A methionine, long, flexible and nonpolar, began the chain of the target, a UPF0033 domain-containing protein from the TACK group of archaea. The binder was an antibody Fv.

Target sequence: MSSLKIYKELDLTSSSCAGPIGELSSVIDELRDGEAVKVILGDEATKKDITLWSKKKGLKIVQESQEGSKYVLLISK

Starting Fv: VH: QVQLQESGPGLVKPSQTLSLTCSFSGFSLNEEGIDVGWIRQPSGKGLEWLAYINYKDTTAYNPSLKSRLTISKDTSKNQVSLKITSVTAADTAVYFCARDSIYGLDYWGQGTLVTVSS VL: DIQMTQSTSSLSASVGDRVTITCRASQRIISNLAWYQQKPGKAVKLLIYYASTLQSGVPSRFSGSGSGTDYTLTISSLQQEDFATYFCQQTFSDTVTFGQGTKLEIK

The predicted pose of the binder on its target:
Amino acid sequence: MSSLKIYKELDLTSSSCAGPIGELSSVIDELRDGEAVKVILGDEATKKDITLWSKKKGLKIVQESQEGSKYVLLISK
Amino acid sequence: QVQLQESGPGLVKPSQTLSLTCSFSGFSLNEEGIDVGWIRQPSGKGLEWLAYINYKDTTAYNPSLKSRLTISKDTSKNQVSLKITSVTAADTAVYFCARDSIYGLDYWGQGTLVTVSS
Amino acid sequence: DIQMTQSTSSLSASVGDRVTITCRASQRIISNLAWYQQKPGKAVKLLIYYASTLQSGVPSRFSGSGSGTDYTLTISSLQQEDFATYFCQQTFSDTVTFGQGTKLEIK
């Protein structure tokens, strides 16, 4: 299958100040071709920060969506 | 716009080889992240995946059927073909081809009925 | 292989009802799940992918939820055109497997 597989879900809605990018960076290091990480975020400001960080790292945001009040990103290499 | 259409023999005798062709438009198998696959459905039953092929000729087959299946493509004609050897009545089904993208099987053909009968 | 189970093969419902269809995987699939709608004589239609994301052009009355092994498709207010068979599919492994299907019939 060439479908993009979700390798891991990261719920970052309750992460403290320095946590979200550190946790995401660790998971990104584990990703292989054809995989994505699903990131769940509690606010739009954090979503913007993660989006900017991802672009600077040369990562792809494959999809953005909302699940209730939470923001969801799928990020791949 | 993406379209896929199956063509097949309609009727095949037991022990023969079933050959199917998927003709498609609106995309190319030269694109990374795009596969074409085959799925079948016996009357009143569920869907059974058979095979897929991607832009690098990487193939995958349903393990329970793999010894009888061969998938191939002709990228210049926008066609994907499937052969099933040694057919029996259990191979009677509607056969679909479908595009497999990063979002799953997002476009399907209408299906073609193949009946295996003496 | 990852086995996908739709324990209900047939449901009867009326227009306007809220309908929930369930799908269980034999192992965790981390939201790698799609839902499809099939009507006789028509091409199969992708409704939902990644467990909860609505495909473009699909009415908002359709939604998906779940995680781990247990997933649901919900139709919030059933319409006449929604009478169809619904299949789940796991997209976690390299081998593709579908649920057996749930036929939604008019009551």

The structures were modeled, and every effect on binding was a prediction drawn from them. Binder residues carry HC or LC for the heavy or light chain and are numbered sequentially along each; residues without a prefix belong to the target. Each variant was built on the template, the best design up to that point. The first template was the starting Fv, which could not be placed reliably on the target.

With HC Ile34Tyr and HC Asp35Tyr, predicted affinity fell relative to the template. The swaps put two aromatic rings side by side in CDR-H1 and removed a negative charge. Neither design had a dependable binding mode, so contacts could not explain the loss.

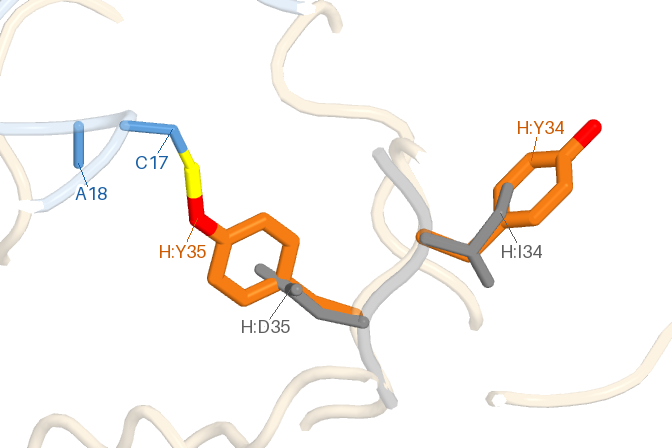
HC Ile34Tyr and HC Asp35Tyr near Cys17 and Ala18, with the old binder laid onto the new pose, old side chains gray, new ones orange and target residues blue. Dashes in these pictures mark polar contacts in a single prediction; the discussion ignores those that don't recur across predictions.

Against the template, HC Ser101Asn with LC Thr91Val lost on predicted binding. Both CDR3 loops gave up a hydroxyl, but the placement stayed uncertain and the cause unclear.

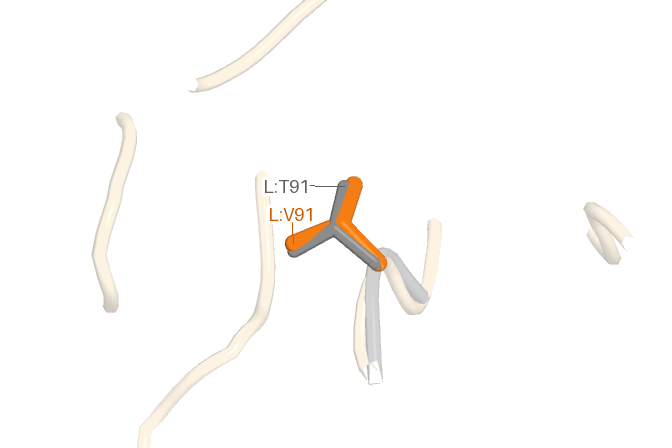
LC Thr91Val, with no target residue near enough to draw.

The variant carrying LC Tyr49Asn and LC Phe92Tyr was expected to bind far more strongly than the template, and replaced it. The Fv now settled on the target's N-terminal segment. In CDR-L3, LC Tyr92 lay against Lys5 and hydrogen-bonded to it through its own backbone, while framework residue LC Asn49 only grazed Ser3. Removing a ring at LC position 49 may have made room for the segment, but neither swap was tested alone.

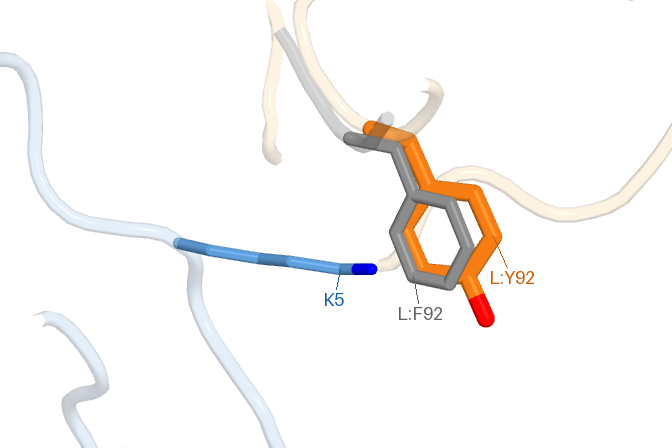
LC Phe92Tyr beside Lys5.

For HC Ser101Arg with HC Ile102Leu, computed affinity dropped sharply. In the template's CDR-H3, HC Ser101 had shared a main-chain hydrogen bond with Ser3, and HC Ile102 had rested against Leu4. The variant had no reliable placement, perhaps because the long, charged arginine or leucine's different branching disturbed that close fit.

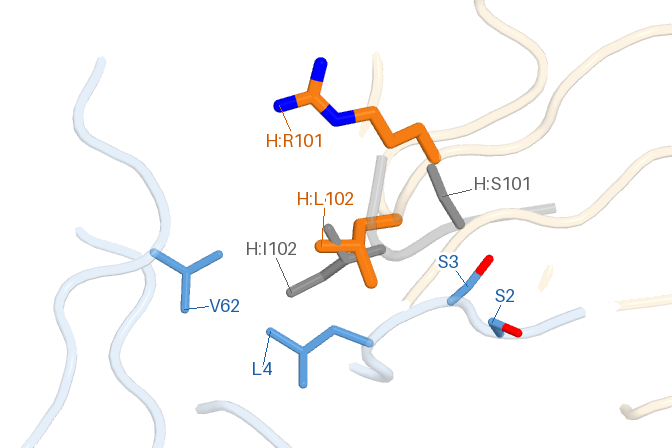
HC Ser101Arg and HC Ile102Leu with Ser2, Ser3, Leu4 and Val62.

HC Ser101Asn with LC Ile30Val roughly tied the template on modeled binding and was not kept. HC Asn101 preserved the bond to Ser3, which involved only backbone atoms. In CDR-L1, the smaller but still nonpolar LC Val30 kept contact with Lys8 and Glu9 and also met Ile6, without evident net benefit.

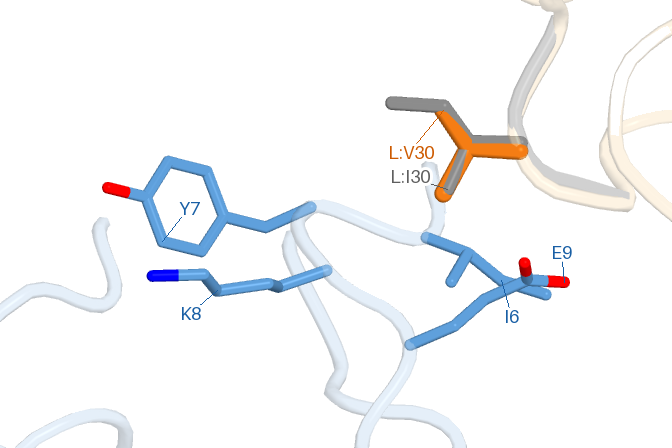
LC Ile30Val with Ile6, Tyr7, Lys8 and Glu9.

The HC Ile102Leu and HC Gly104Lys variant was predicted to bind much more weakly than the template. HC Ile102 had leaned on Leu4 and HC Gly104 had brushed Ser3, but after the swaps the binding mode became uncertain. Lysine may have crowded the space by Ser3, although the leucine, now present in two large losses, was also suspect.

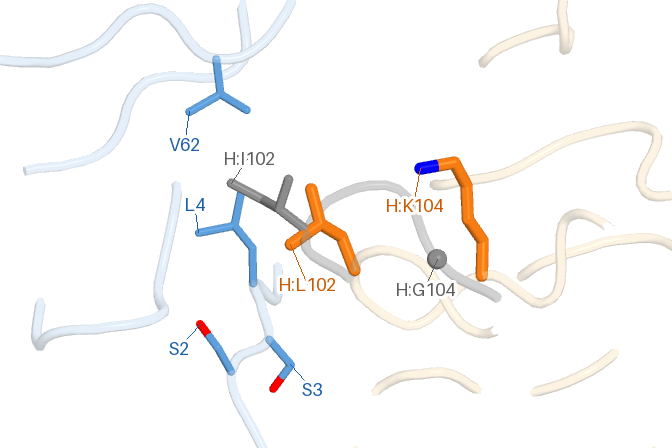
HC Ile102Leu and HC Gly104Lys with Ser2, Ser3, Leu4 and Val62.

With HC Ser101Thr and LC Tyr50Leu, predicted affinity declined. LC Tyr50, in CDR-L2, had hydrogen-bonded to the Leu4 backbone while covering Leu4, Ile6 and Leu74. Leucine, shorter and without a hydroxyl, lost that bond and the Leu74 contact. HC Thr101 still held Ser3, and HC Ile102 gained a main-chain bond with Leu4, but HC Ile34 lost its bond to Ser2.

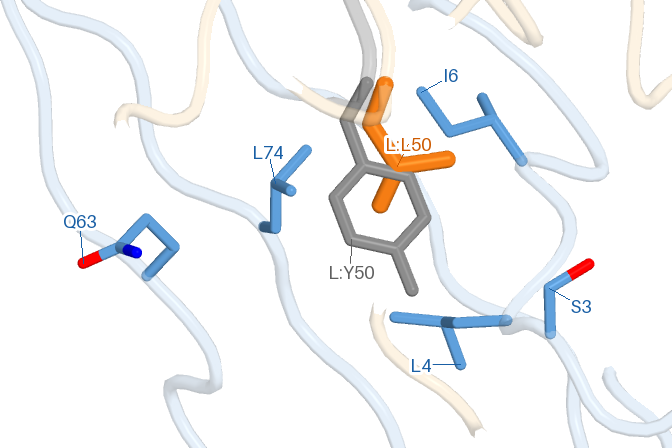
LC Tyr50Leu with Ser3, Leu4, Ile6, Gln63 and Leu74.

HC Ser101Thr with LC Thr91Glu lost to the template on computed binding. LC Glu91 kept threonine's contact with Met1 and added a hydrogen bond to Ser3, which the HC Thr101 backbone also bonded. However, HC Asp35 traded its bond to Met1 for one to Ser2, HC Asp100 released the Ser2 backbone, and LC Ser31 stopped resting on Lys38. A carboxylate beside nonpolar Met1 may have been a poor match.

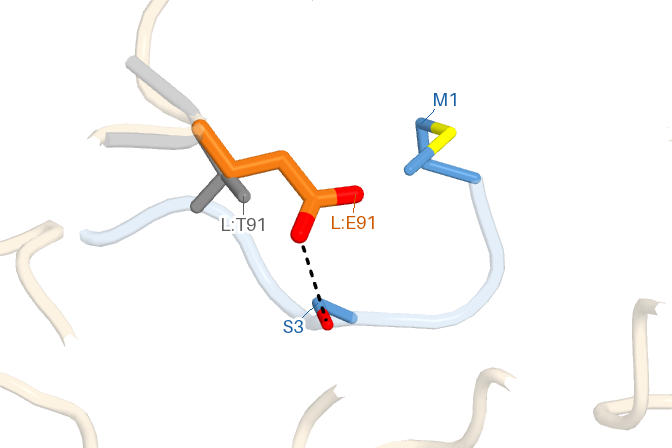
LC Thr91Glu with Met1 and Ser3.

The HC Ile34Tyr and HC Asn54Asp variant was expected to bind more strongly, and became the template. HC Tyr34 bonded to Ser2 through its backbone, as isoleucine had, and HC position 54 in CDR-H2 made no consistent contact before or after. The benefit was possibly indirect, since new hydrogen bonds joined HC Asp35 to Ser2, HC Asp100 to Ser3 and LC Tyr50 to Lys38.

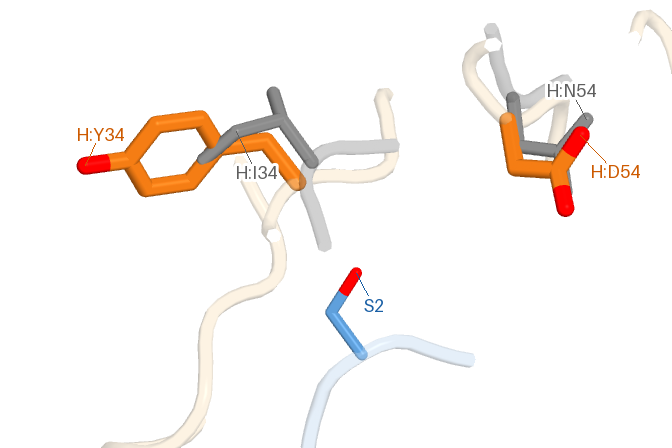
HC Ile34Tyr and HC Asn54Asp, shown with Ser2.

For HC Gly104Arg with LC Thr91Ala, modeled affinity fell steeply. Where glycine had only skimmed Ser3, arginine hydrogen-bonded to it and to the Leu4 backbone. Yet HC Asp100 lost its bonds to Ser2 and Ser3, HC Ser101 lost its pairing with Ser3, and the short LC Ala91 no longer reached Met1. The new bonds apparently could not repay those losses.

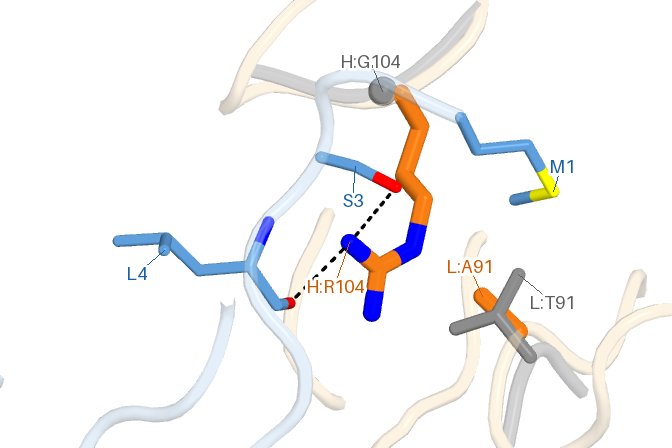
HC Gly104Arg and LC Thr91Ala with Met1, Ser3 and Leu4.

LC Tyr50Leu alone trailed the template on predicted binding. Leucine still touched Leu4 and Ile6, but the contacts with Gln63 and Leu74 and the hydrogen bonds to Leu4 and Lys38 disappeared. LC Ser52 also stopped resting on Glu67. This single swap suggested that the patch rewarded tyrosine's broad ring and polar tip over a plain hydrophobic side chain.

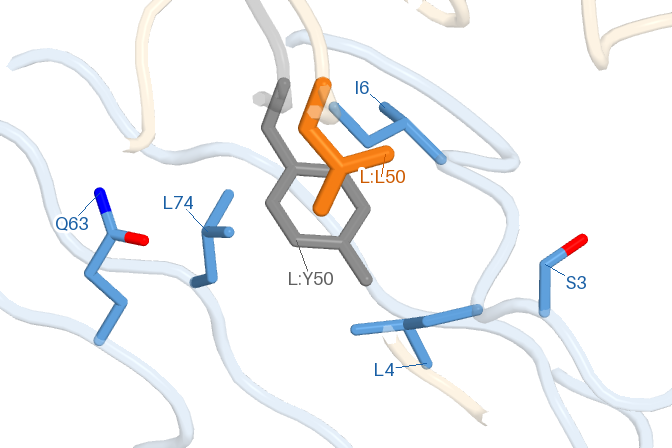
LC Tyr50Leu among Ser3, Leu4, Ile6, Gln63 and Leu74.

The HC Asp100Ile variant was predicted to bind more tightly, and was carried forward as the template. Aspartate at this CDR-H3 position had hydrogen-bonded to the backbone of Ser2 and Ser3; isoleucine instead nestled against Met1. HC Asp35 gained close contact with Ser2, although its backbone and that of HC Gly33 stopped bonding to it. Covering methionine, and perhaps avoiding a partly buried charge, seemed worth more than the lost hydrogen bonds.

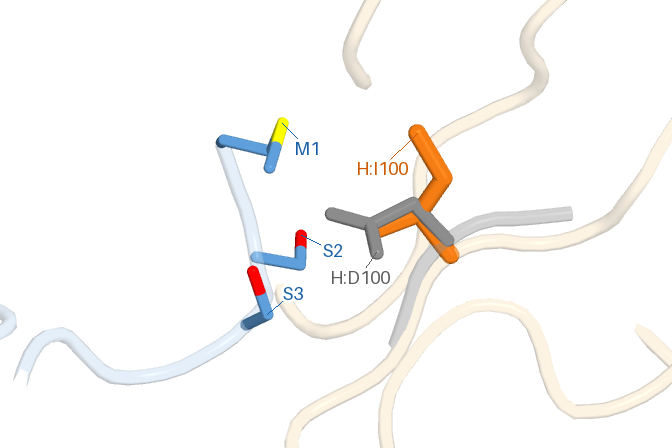
HC Asp100Ile with Met1, Ser2 and Ser3.

With HC Asp35Glu and HC Ile100Asp, computed affinity went down. The longer HC Glu35 bonded to the backbone of Met1 and Ser2 but lost the bond to the Ser2 side chain. HC Asp100 touched Ser2 instead of Met1, and LC Thr91 also left Met1. This fitted a preference for nonpolar cover on the methionine, though the glutamate's share was unresolved.

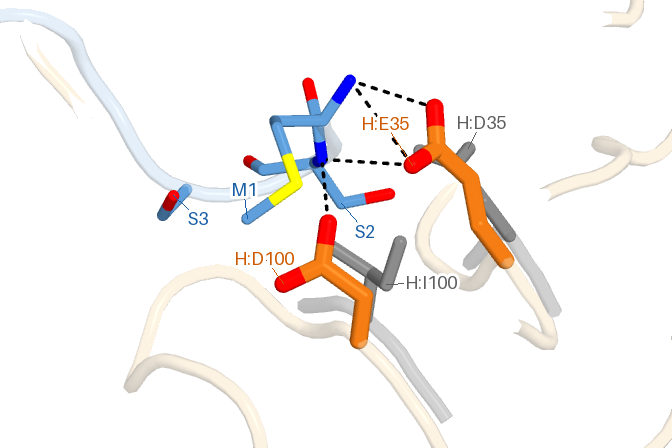
HC Asp35Glu and HC Ile100Asp with Met1, Ser2 and Ser3.

Against the template, HC Tyr34Leu with HC Asp35Ser lost heavily on modeled binding. HC Leu34 no longer bonded to Ser2. HC Ser35 still bonded to the Ser2 side chain, but lacked aspartate's bond to its backbone and close fit against Met1 and Ser2. Contacts from HC Ser101, HC Ile102 and LC Thr91 also vanished, suggesting that this CDR-H1 pair helped position the whole segment.

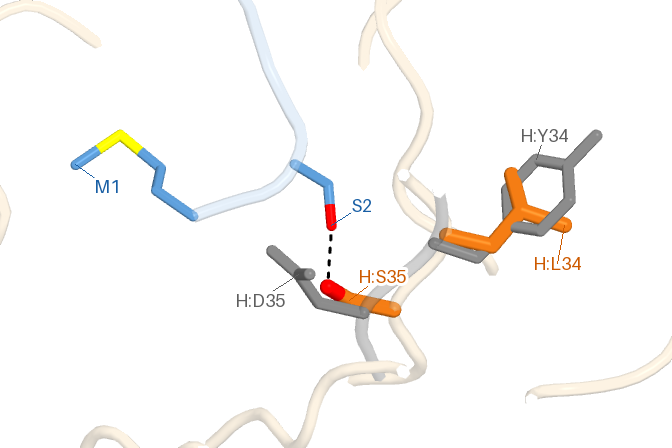
HC Tyr34Leu and HC Asp35Ser with Met1 and Ser2.

The HC Gly104Leu variant was expected to bind far more weakly than the template. Leucine pressed against Ser3, which glycine had scarcely touched, while HC Tyr34 lost its bond to Ser2 and HC Asp35 lost its hold on Met1 and the Ser2 backbone. As lysine and arginine had also accompanied large losses here, bulk probably displaced the target's N-terminus.

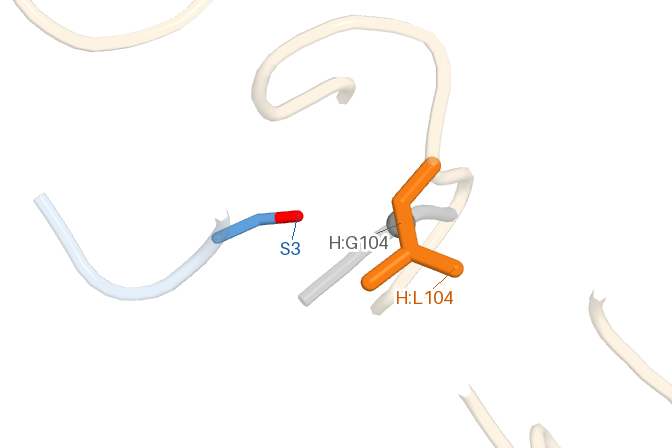
HC Gly104Leu beside Ser3, with the old binder laid onto the new pose.

For LC Ile30His with LC Tyr50Gln, predicted affinity fell far below the template's. LC Ile30 had rested on Lys8, whereas histidine only skimmed Ile6 through Glu9. LC Gln50 retained Ile6 and Leu74 but lost Leu4, Gln63 and the bond to Lys38, and the heavy chain lost bonds to Met1 and Ser2. Both polar replacements plausibly fitted less snugly, though their effects could not be separated.

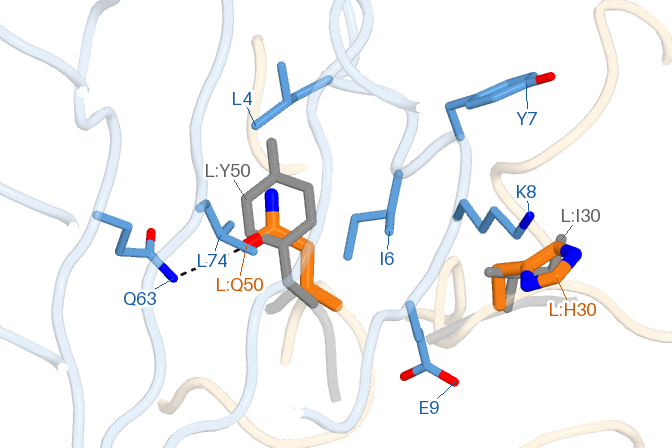
LC Ile30His and LC Tyr50Gln with Leu4, Ile6 through Glu9, Gln63 and Leu74.

The best design overall combined HC Ile34Tyr, HC Asn54Asp, HC Asp100Ile, LC Tyr49Asn and LC Phe92Tyr. It was predicted to bind far better than the starting Fv, with moderate confidence in the modeled interface.

Final Fv: VH: QVQLQESGPGLVKPSQTLSLTCSFSGFSLNEEGYDVGWIRQPSGKGLEWLAYIDYKDTTAYNPSLKSRLTISKDTSKNQVSLKITSVTAADTAVYFCARISIYGLDYWGQGTLVTVSS VL: DIQMTQSTSSLSASVGDRVTITCRASQRIISNLAWYQQKPGKAVKLLINYASTLQSGVPSRFSGSGSGTDYTLTISSLQQEDFATYFCQQTYSDTVTFGQGTKLEIK

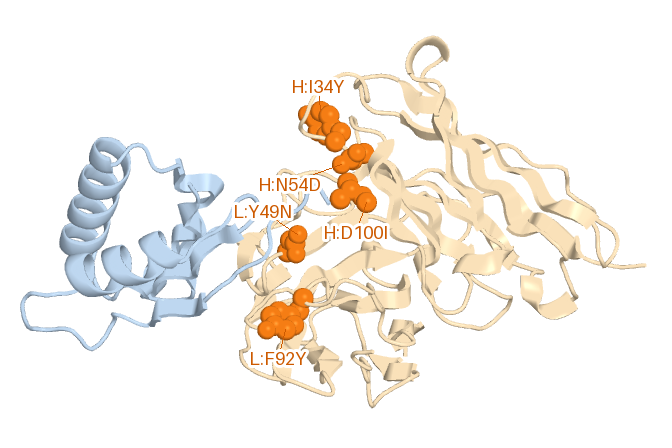
The whole final complex, with the target pale blue, the binder pale orange and side chains that differ from the start as orange spheres.

The predictions favored a binder that held the target's N-terminal segment by covering its nonpolar side chains and hydrogen-bonding along its length. Around Met1, they preferred isoleucine to aspartate at HC position 100, alongside HC Tyr52, LC Thr91 and LC Val96. Ser2 was held by the short carboxylate of HC Asp35 and the HC Tyr34 backbone, Ser3 by the HC Ser101 backbone, and Lys5 by LC Asn32 and LC Tyr92. Tyrosine was favored at LC position 50, where it spanned Leu4, Ile6, Gln63 and Leu74, with HC Ile102 also meeting Leu4. The small hydroxyl side chains of LC Ser31, LC Ser52 and LC Thr53 bonded to the neighboring strands, though they were never varied.

The clearest things the predictions disfavored were bulk in place of HC Gly104 and loss of LC Tyr50. Replacing HC Asp35, HC Ile102 or LC Thr91 also fared poorly, but only paired swaps tested those positions. New contacts generally did not help when the variant also loosened its hold on Met1.